The target is the flavin-dependent monooxygenase reductase subunit HsaB from Hyphomicrobiales.

Target sequence: MNMQTIDPDRFRSVMGAFPTGVAIVATECDGELFGVTINSLTSVSLEPCLLLFCTNEGSATGAAIRKRGLFSVNILGLHQSALSTRFTGTLKRRFDDLPIAFSADGLPLIQGTAAQLCCRVTTVHKAGDHDIILGEVFSGDEAACSPLVFHRGAFGSFQRA

Starting minibinder sequence: SEERRKELDALFKDFAKTIFELERMAQDDSVGEEEKERAEELMEELEELVFEDMNLDEEDMEMVVSWFINP

Here is the predicted structure of the unmutated complex.
């Protein structure tokens, strides 16, 4: 008897019903800046303060994060949907004209975001065609700005019900 | 049109899968250096085509991005 599975396109469609924020995870590794857009950010634990996110298998940013052991999470504001596009794929000049600050550890912090977190990698798990990266949060900042929301394949805003 | 959007969605799905495979190649230590360089060139060429040369509007660009930021 065959095990029941779900079609990947159907799975993607159903998961679209779950709205998310949008973030850029970023690092510096061997003098080079890396970053990639994700929406898989999850708060995991308070003791210790842990979060996770996922990157595709073979991601250059994922590899750089694993090698460096440190990364930033840059939660995008509503006005920053163009940054989500900019950090999609593998284009190398993504940081060239952005307002970037650097943490004490040299991590790129994208300015104007809704929040910024600095993390150290704790655990990496291979999971299907992605890696799950857990990080312990050791610094965080936030701003008063409306979040960028991703829902059913489209960018949008949060509106209190 | 709905037919045009379905065709673009399928194109962007294939584009994203191709980029993911090329990125995997470029990071694979068992792949020769020449092959890695070619993979990087192809990624750049394809990404320039889609993100710059096709002049996608905002809605089409959202469609492209959706294939890269799943799960």
């Amino acid at each position: 008897m065959n095990m029941q599975t779900i079609d990947p396109d159907r799975f993607r469609s159903v998961m679209g019903a779950f709205p998310t924020g949008v973030a850029i995870v970023a690092t510096e590794c061997d003098g080079e800046l890396f970053g990639v857009t994700i929406n898989s950010l999850t708060s995991v634990s308070l003791e210790p303060c842990l979060l996770l996110f996922c990157t595709n298998e073979g991601s250059a940013t994922g590899a750089a994060i694993r090698k460096r052991g440190l990364f930033s999470v840059n939660i995008l504001g509503l006005h920053q949907s163009a940054l989500s596009t900019r950090f999609t794929g593998t284009l190398k000049r993504r940081f060239d004209d952005l307002p970037i600050a650097f943490s004490a550890d040299g991590l790129p912090l994208i300015q104007g975001t809704a929040a910024q977190l600095c993390c150290r990698v704790t655990t990496v798990h291979k999971a299907g065609d992605h890696d799950i990266i857990l990080g312990e949060v050791f610094s965080g900042d936030e701003a008063a700005c409306s979040p960028l929301v991703f829902h059913r394949g489209a960018f949008g805003s949060f509106q209190r019900a | 049109s709905e037919e045009r959007r379905k065709e673009l969605d399928a194109l962007f799905k294939d584009f994203a899968k191709t980029i993911f495979e090329l990125e995997r190649m470029a990071q694979d230590d068992s792949v020769g250096e020449e092959e890695k360089e070619r993979a990087e060139e192809l990624m750049e060429e394809l990404e320039e085509l889609v993100f710059e040369d096709m002049n996608l509007d905002e809605e089409d660009m959202e469609m492209v991005v959706s294939w890269f930021i799943n799960p």

All structures and binding effects described here are computed predictions, not measurements.

## Mutant 1: position 66

Versus the starting design, our first template, changing serine 66 to tryptophan gives about equal predicted binding. In the binder's third helix, Ser66 hydrogen-bonds to the target's Arg12 and touches Phe150. Tryptophan bonds to Arg12 through its backbone and spreads onto the target's Ser13, Gly16 and Gly153. Covering more surface brings no clear benefit here, and the template stays.

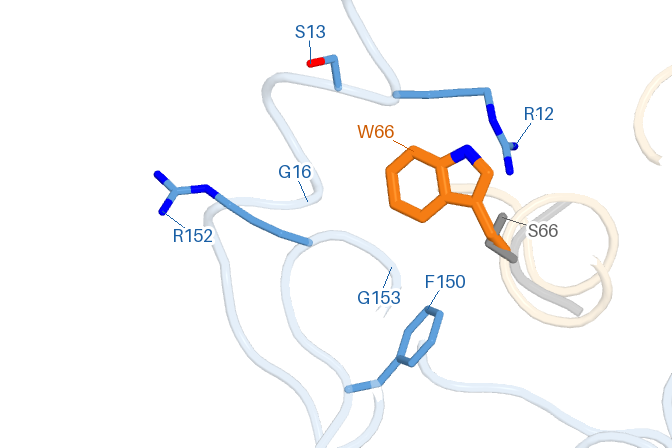
Serine 66 to tryptophan near target Arg12, Ser13 and Phe150, with the old side chain gray, the new one orange and target residues blue. Dashes in these pictures mark polar contacts in a single prediction; the text goes by what most predictions agree on, which may be fewer bonds.

## Mutant 2: positions 66 and 69

Following the edits serine 66 to tyrosine and isoleucine 69 to leucine, the complex is predicted to be more stable. Tyr66 lies against the target's Arg12, Phe150 and Gly153. Leu69, in the binder's tail, keeps target Thr37, Asn39 and Phe150, adding Ile38 and a hydrogen bond from its backbone to Arg12. Closer packing around this patch may explain the gain, though neither edit can be credited alone. This mutant becomes the template.

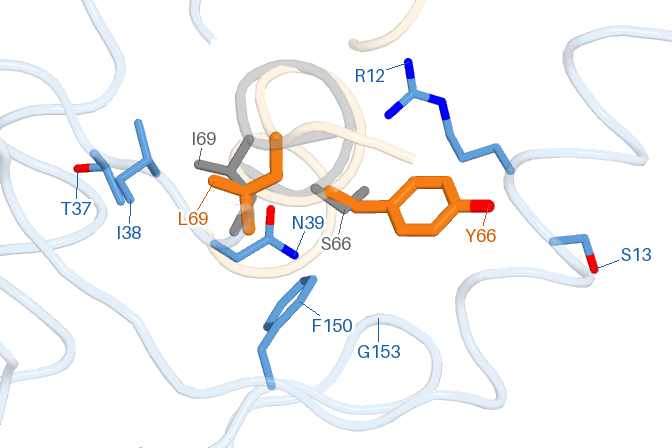
Serine 66 to tyrosine and isoleucine 69 to leucine, with target Arg12, Thr37, Ile38, Asn39 and Phe150.

## Mutant 3: positions 51, 69 and 70

With phenylalanine 51 to tyrosine, leucine 69 back to isoleucine and asparagine 70 to methionine, the binder is expected to grip the target better. In the second helix, Tyr51 keeps the contact with target Thr85 and adds hydrogen bonds to Thr88 and the Gly89 backbone. Binder Glu48 and Glu52 gain salt bridges to target Arg93.

The tail loses contacts: Ile69 gives up target Ile38 and the Arg12 bond, while Met70 only grazes the target where asparagine touched Ser40 and bonded to His130. The gain may therefore come from the second helix, but no edit is isolated. All three enter the template.

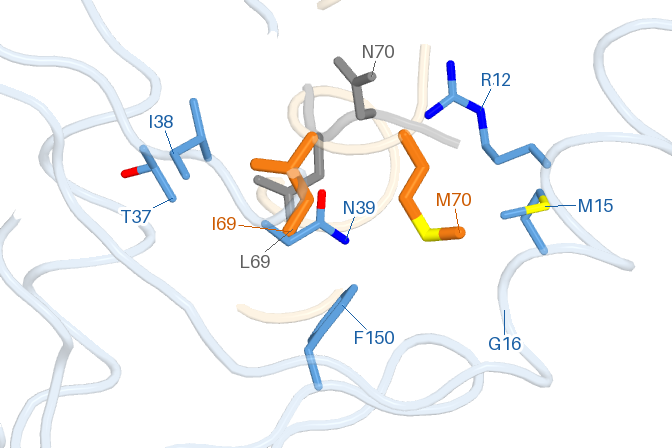
Leucine 69 to isoleucine and asparagine 70 to methionine, with target Arg12, Thr37, Asn39 and Phe150.

## Mutant 4: positions 20, 47 and 62

Versus the template, combining phenylalanine 20 to tyrosine, glutamate 47 to aspartate and glutamate 62 to tryptophan gives far worse predicted binding. Tyr20, in the first helix, keeps target Asn56 and adds Ser59. Asp47, in the second, preserves the hydrogen bonds to target Thr90 and Leu91. Trp62, in the third, loses a bond to the target's Phe155 backbone, making it a suspect, though this mutant cannot separate the edits. None is kept.

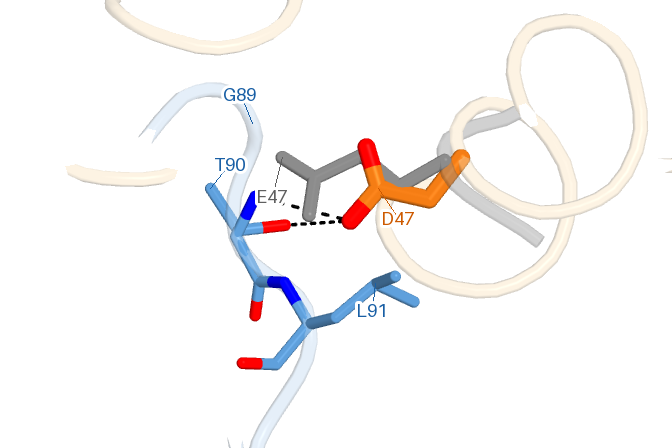
Glutamate 47 to aspartate beside target Gly89, Thr90 and Leu91.

## Mutant 5: position 62

Following glutamate 62 to tryptophan alone, the modelled complex is far less stable. Tryptophan still touches the target's Ala154 and Phe155 but loses the backbone hydrogen bond, and binder Glu48 loses its salt bridge to target Arg93. The bulky ring may fit poorly against this strand and shift the binder. The edit is discarded, and it could by itself account for the previous result.

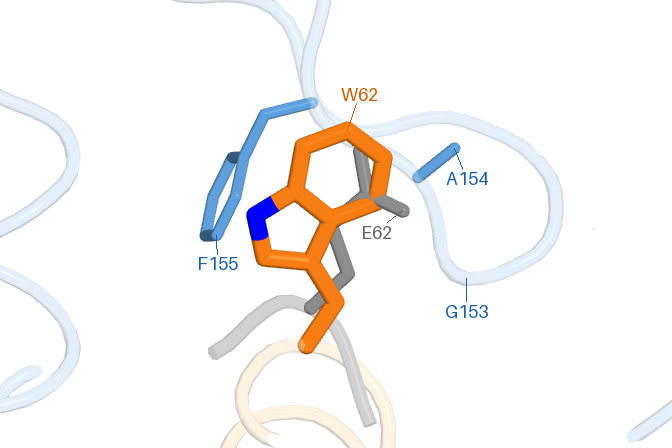
Glutamate 62 to tryptophan beside target Gly153, Ala154 and Phe155.

## Mutant 6: positions 57 and 66

With aspartate 57 to serine and tyrosine 66 to glycine, the binder's predicted grip is far worse. Loop position 57 has no lasting target contact in either form. Gly66 hardly reaches the target's Arg12 and Phe150, where the tyrosine ring rested. Glycine also tends to destabilize helices, so it is the likelier cause. The template is unchanged.

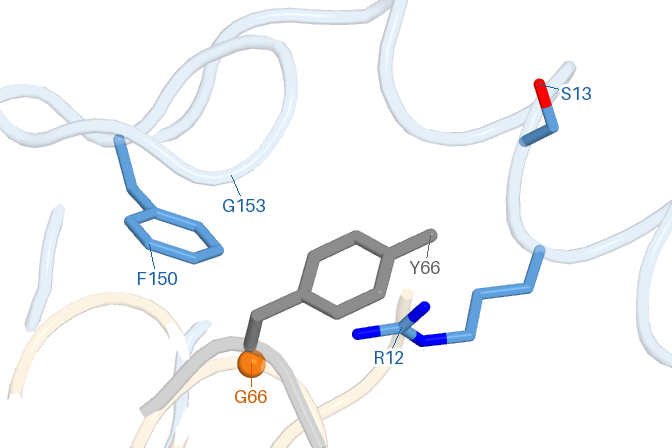
Tyrosine 66 to glycine, with target Arg12, Phe150 and Gly153.

## Mutant 7: positions 47 and 48

Versus the template, the mutant with glutamate 47 to proline and glutamate 48 to arginine is predicted to bind worse. Glu47 hydrogen-bonds to the target's Thr90 side chain and to the backbone of Thr90 and Leu91, whereas proline merely touches Leu91 and may distort its own helix. Arg48 loses the salt bridge to target Arg93 and brings a like charge near it. Either edit could contribute, and both are dropped.

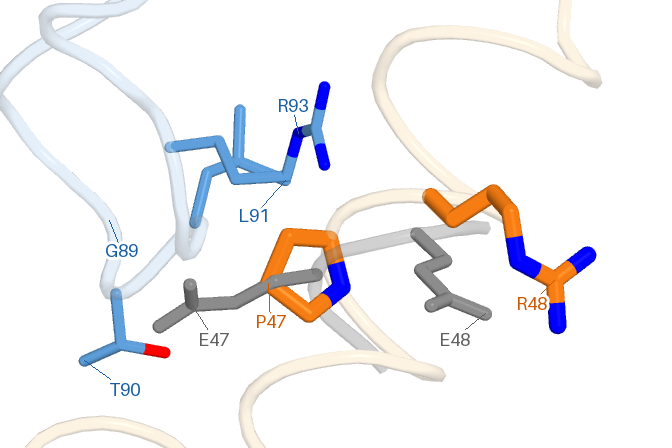
Glutamate 47 to proline and glutamate 48 to arginine, with target Thr90, Leu91 and Arg93.

## Mutant 8: positions 47 and 69

Following glutamate 47 to arginine and isoleucine 69 to valine, the complex is computed to be far less stable. Arg47 bonds to the target's Thr88 backbone but abandons the bonds to Thr90 and Leu91. Val69 trades target Phe150 for Ile38. A carboxylate can accept hydrogen bonds from backbone NH groups, while arginine's side chain is a donor, which suggests a mismatch at position 47. The template stays.

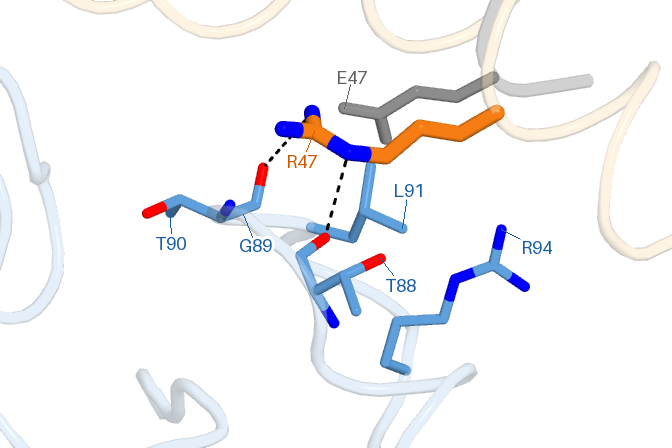
Glutamate 47 to arginine, with target Thr88, Thr90, Leu91 and Arg94.

## Mutant 9: position 20

With phenylalanine 20 to isoleucine, the binder is predicted to grip the target better. Both side chains rest against the target's Asn56, so the local contacts do not explain the gain. Elsewhere, binder Glu23 trades target Gly58 for Thr90, and binder Trp67 reaches target Asp9. The smaller side chain may let the first helix settle differently. Ile20 joins the template.

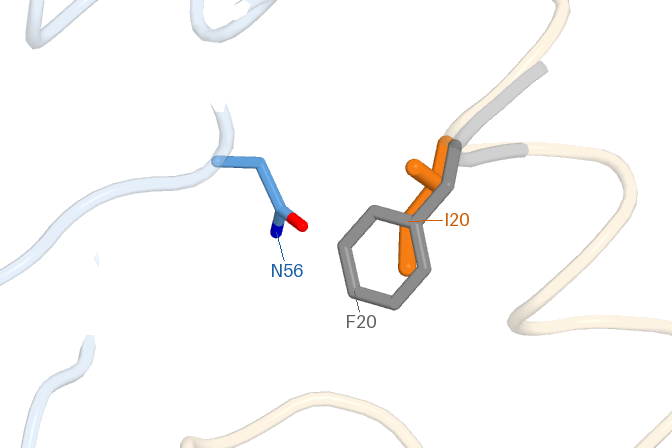
Phenylalanine 20 to isoleucine beside target Asn56.

## Mutant 10: position 47

Versus the new template, glutamate 47 to tyrosine gives worse predicted binding. The ring touches the target's Leu91 and Arg94, but glutamate's hydrogen bonds to Thr90 and Leu91 vanish, as does the salt bridge from binder Glu48 to target Arg93. Because the edit stands alone, it supports the idea that this target loop prefers a carboxylate. Glu47 remains.

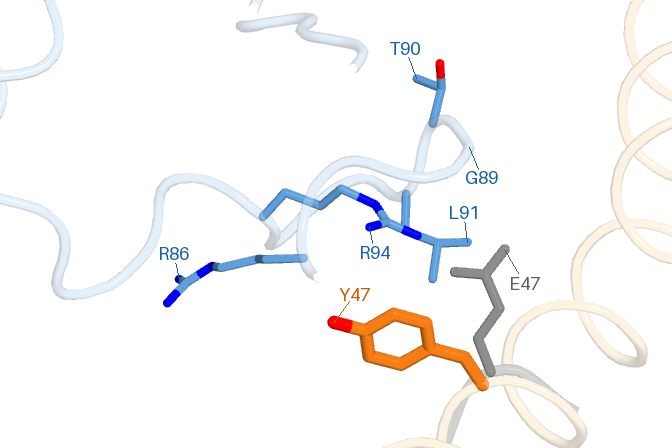
Glutamate 47 to tyrosine, with target Thr90, Leu91 and Arg94.

## Mutant 11: position 65

Following valine 65 to phenylalanine, the modelled complex is about equally stable. From the third helix, Val65 meets the target's Ser84, Thr85, Phe150 and Phe155. Phenylalanine reaches further, to target Val22 and Thr37, but loses Thr85, and binder Tyr66 parts from target Gly153. This largely hydrophobic patch seems to accept a bigger group without rewarding it, and valine stays.

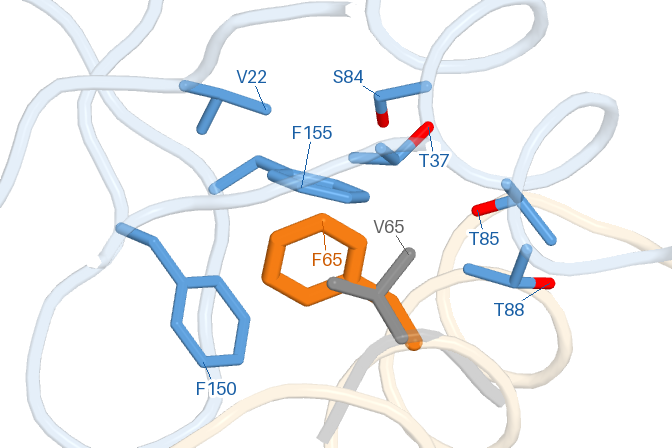
Valine 65 to phenylalanine among target Val22, Thr37, Ser84, Phe150 and Phe155.

## Mutant 12: positions 61 and 62

With methionine 61 to leucine and glutamate 62 to alanine, the binder is expected to grip the target worse. In the third helix, Leu61 still touches target Thr85 but loses its backbone hydrogen bond there and its contact with Ala82. Ala62 loses the bond to target Phe155, and binder Glu47 gives up some contact with target Thr90. These losses may add up, but their shares are unknown. Neither edit is kept.

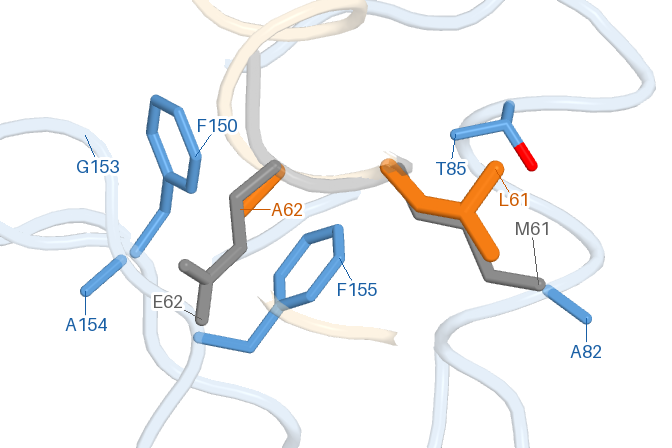
Methionine 61 to leucine and glutamate 62 to alanine, with target Ala82, Thr85, Ala154 and Phe155.

## Mutant 13: position 51

Versus the template, the tyrosine 51 to leucine mutant is predicted to bind about equally well. Leucine loses the hydrogen bonds to target Thr88 and Gly89 and only brushes that surface. Meanwhile, binder Val64 and Phe68 gain contacts with target Thr88 and Val36, respectively. Either these compensate, or the tyrosine's bonds matter less than mutant 3 suggests. The template keeps Tyr51.

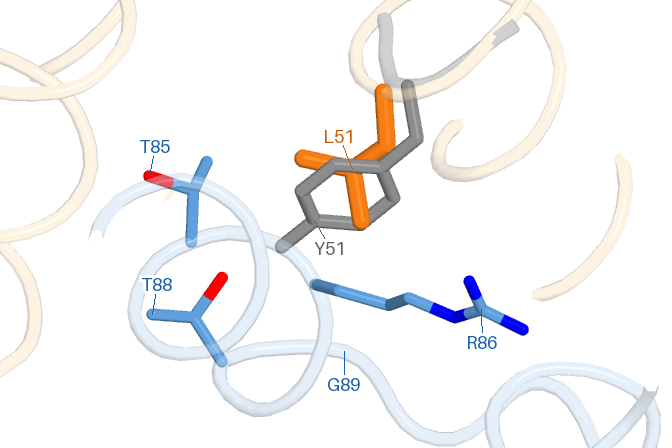
Tyrosine 51 to leucine, with target Thr85, Arg86, Thr88 and Gly89.

## Mutant 14: positions 61 and 69

Following methionine 61 to arginine and isoleucine 69 to valine, the complex has about the same predicted stability. Arg61 preserves the contacts with target Ala82 and Thr85, perhaps because its long, flexible chain resembles methionine's. Val69 keeps target Thr37, Asn39 and Phe150. Valine's acceptability here points further toward Arg47 as the problem in mutant 8. The template is unchanged.

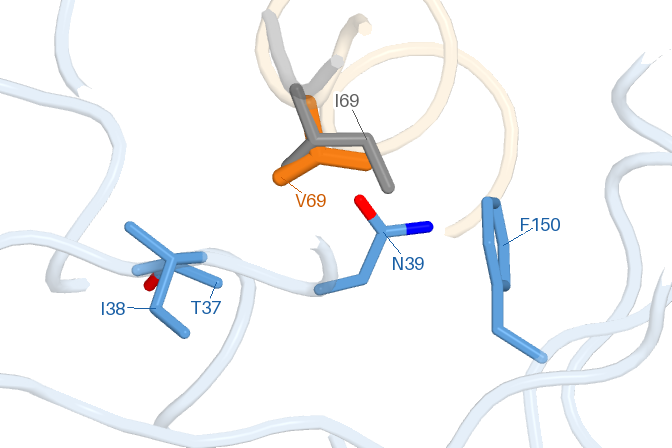
Isoleucine 69 to valine, with target Thr37, Ile38, Asn39 and Phe150.

## Mutant 15: positions 44, 68 and 71

With glutamate 44 to aspartate, phenylalanine 68 to valine and proline 71 to aspartate, the binder's computed grip is far worse. Asp44 in the second helix and Val68 in the third still touch target Leu91 and Thr88, respectively. The terminal Pro71 nestles against target Phe11, Arg12 and Met15, whereas Asp71 bonds through its backbone to target Asn56 and His130. Binder Ile20 also loses Asn56. Leaving a hydrophobic resting place may be costly, though the two shortened side chains could contribute. All three edits are dropped.

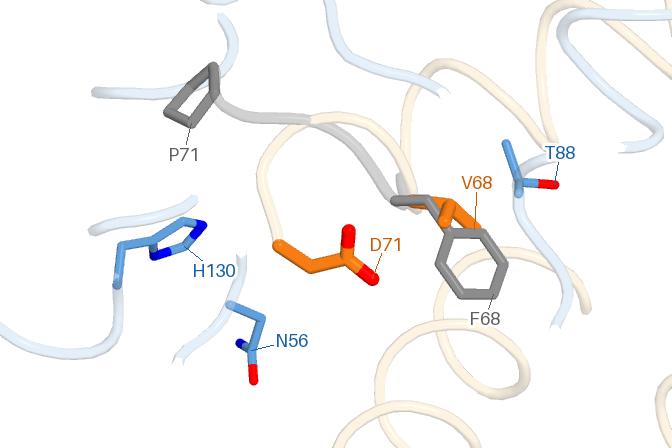
Proline 71 to aspartate and phenylalanine 68 to valine near target Asn56, Thr88 and His130, with the old binder laid onto the new pose.

## Mutant 16: positions 62 and 70

Versus the template, pairing glutamate 62 to alanine with methionine 70 to glutamine leaves predicted binding about the same. Ala62 stays against target Ala154 and Phe155 without the hydrogen bond. Gln70 only skims target Asn39 and His130, where methionine lay against Ser40 and His130. The bond from position 62 thus looks dispensable here, suggesting that bulk matters in mutant 5 and that Leu61 contributes in mutant 12. The template stays.

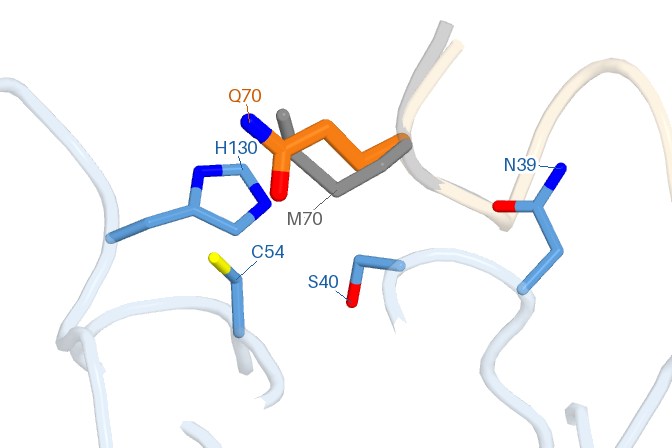
Methionine 70 to glutamine, with target Asn39, Ser40 and His130.

## Mutant 17: positions 51, 52 and 71

Following tyrosine 51 to threonine, glutamate 52 to valine and proline 71 to glutamine, the complex is predicted to be far less stable. Thr51 and Val52 make no sustained target contact, so the tyrosine's bonds and the Glu52 salt bridge to target Arg93 disappear. Both new residues are also beta-branched, which helices tend to disfavor. Gln71 keeps target Met15 but exchanges Phe11 and Arg12 for Gly16 and Phe150. The damage could lie in helix or tail, and no edit is kept.

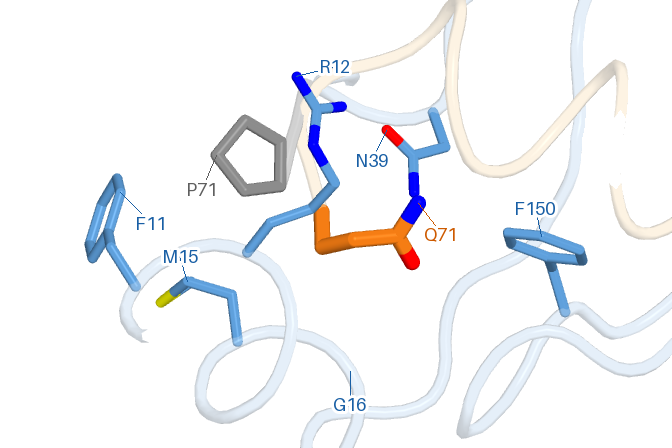
Proline 71 to glutamine, with target Phe11, Arg12, Met15, Gly16 and Phe150.

## What the target wants

The best design is mutant 9, predicted to bind far better than the start. It carries phenylalanine 20 to isoleucine, phenylalanine 51 to tyrosine, serine 66 to tyrosine and asparagine 70 to methionine.

Final sequence: SEERRKELDALFKDFAKTIIELERMAQDDSVGEEEKERAEELMEELEELVYEDMNLDEEDMEMVVYWFIMP

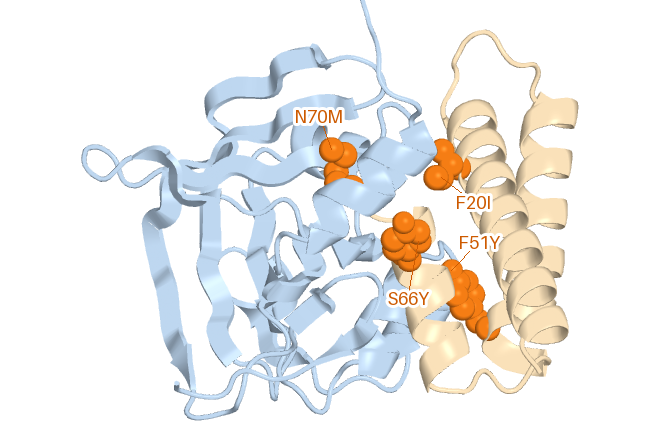
The whole final complex, with the target pale blue, the binder pale orange and side chains that differ from the start as orange spheres.

The predictions favor an acidic second helix, with binder Glu47 accepting hydrogen bonds from the target's Thr90 and Leu91 loop, and binder Glu48 and Glu52 pairing with target Arg93. Around the target's Arg12, Phe150 and Phe155, they favor packing from the third helix and tail: a hydrophobic residue at 65, tyrosine at 66, an aliphatic residue at 69 and probably proline at 71. Isoleucine is preferred to phenylalanine at binder position 20, and a long, flexible side chain seems to suit 61.

The models tolerate leucine at 51, phenylalanine at 65, and alanine at 62 together with glutamine at 70. They disfavor tryptophan at 62 and tyrosine at 47 most directly. Combined edits also warn against proline or arginine at 47, charge reversal at 48, glycine at 66, small branched residues at both 51 and 52, and polar replacements for Pro71.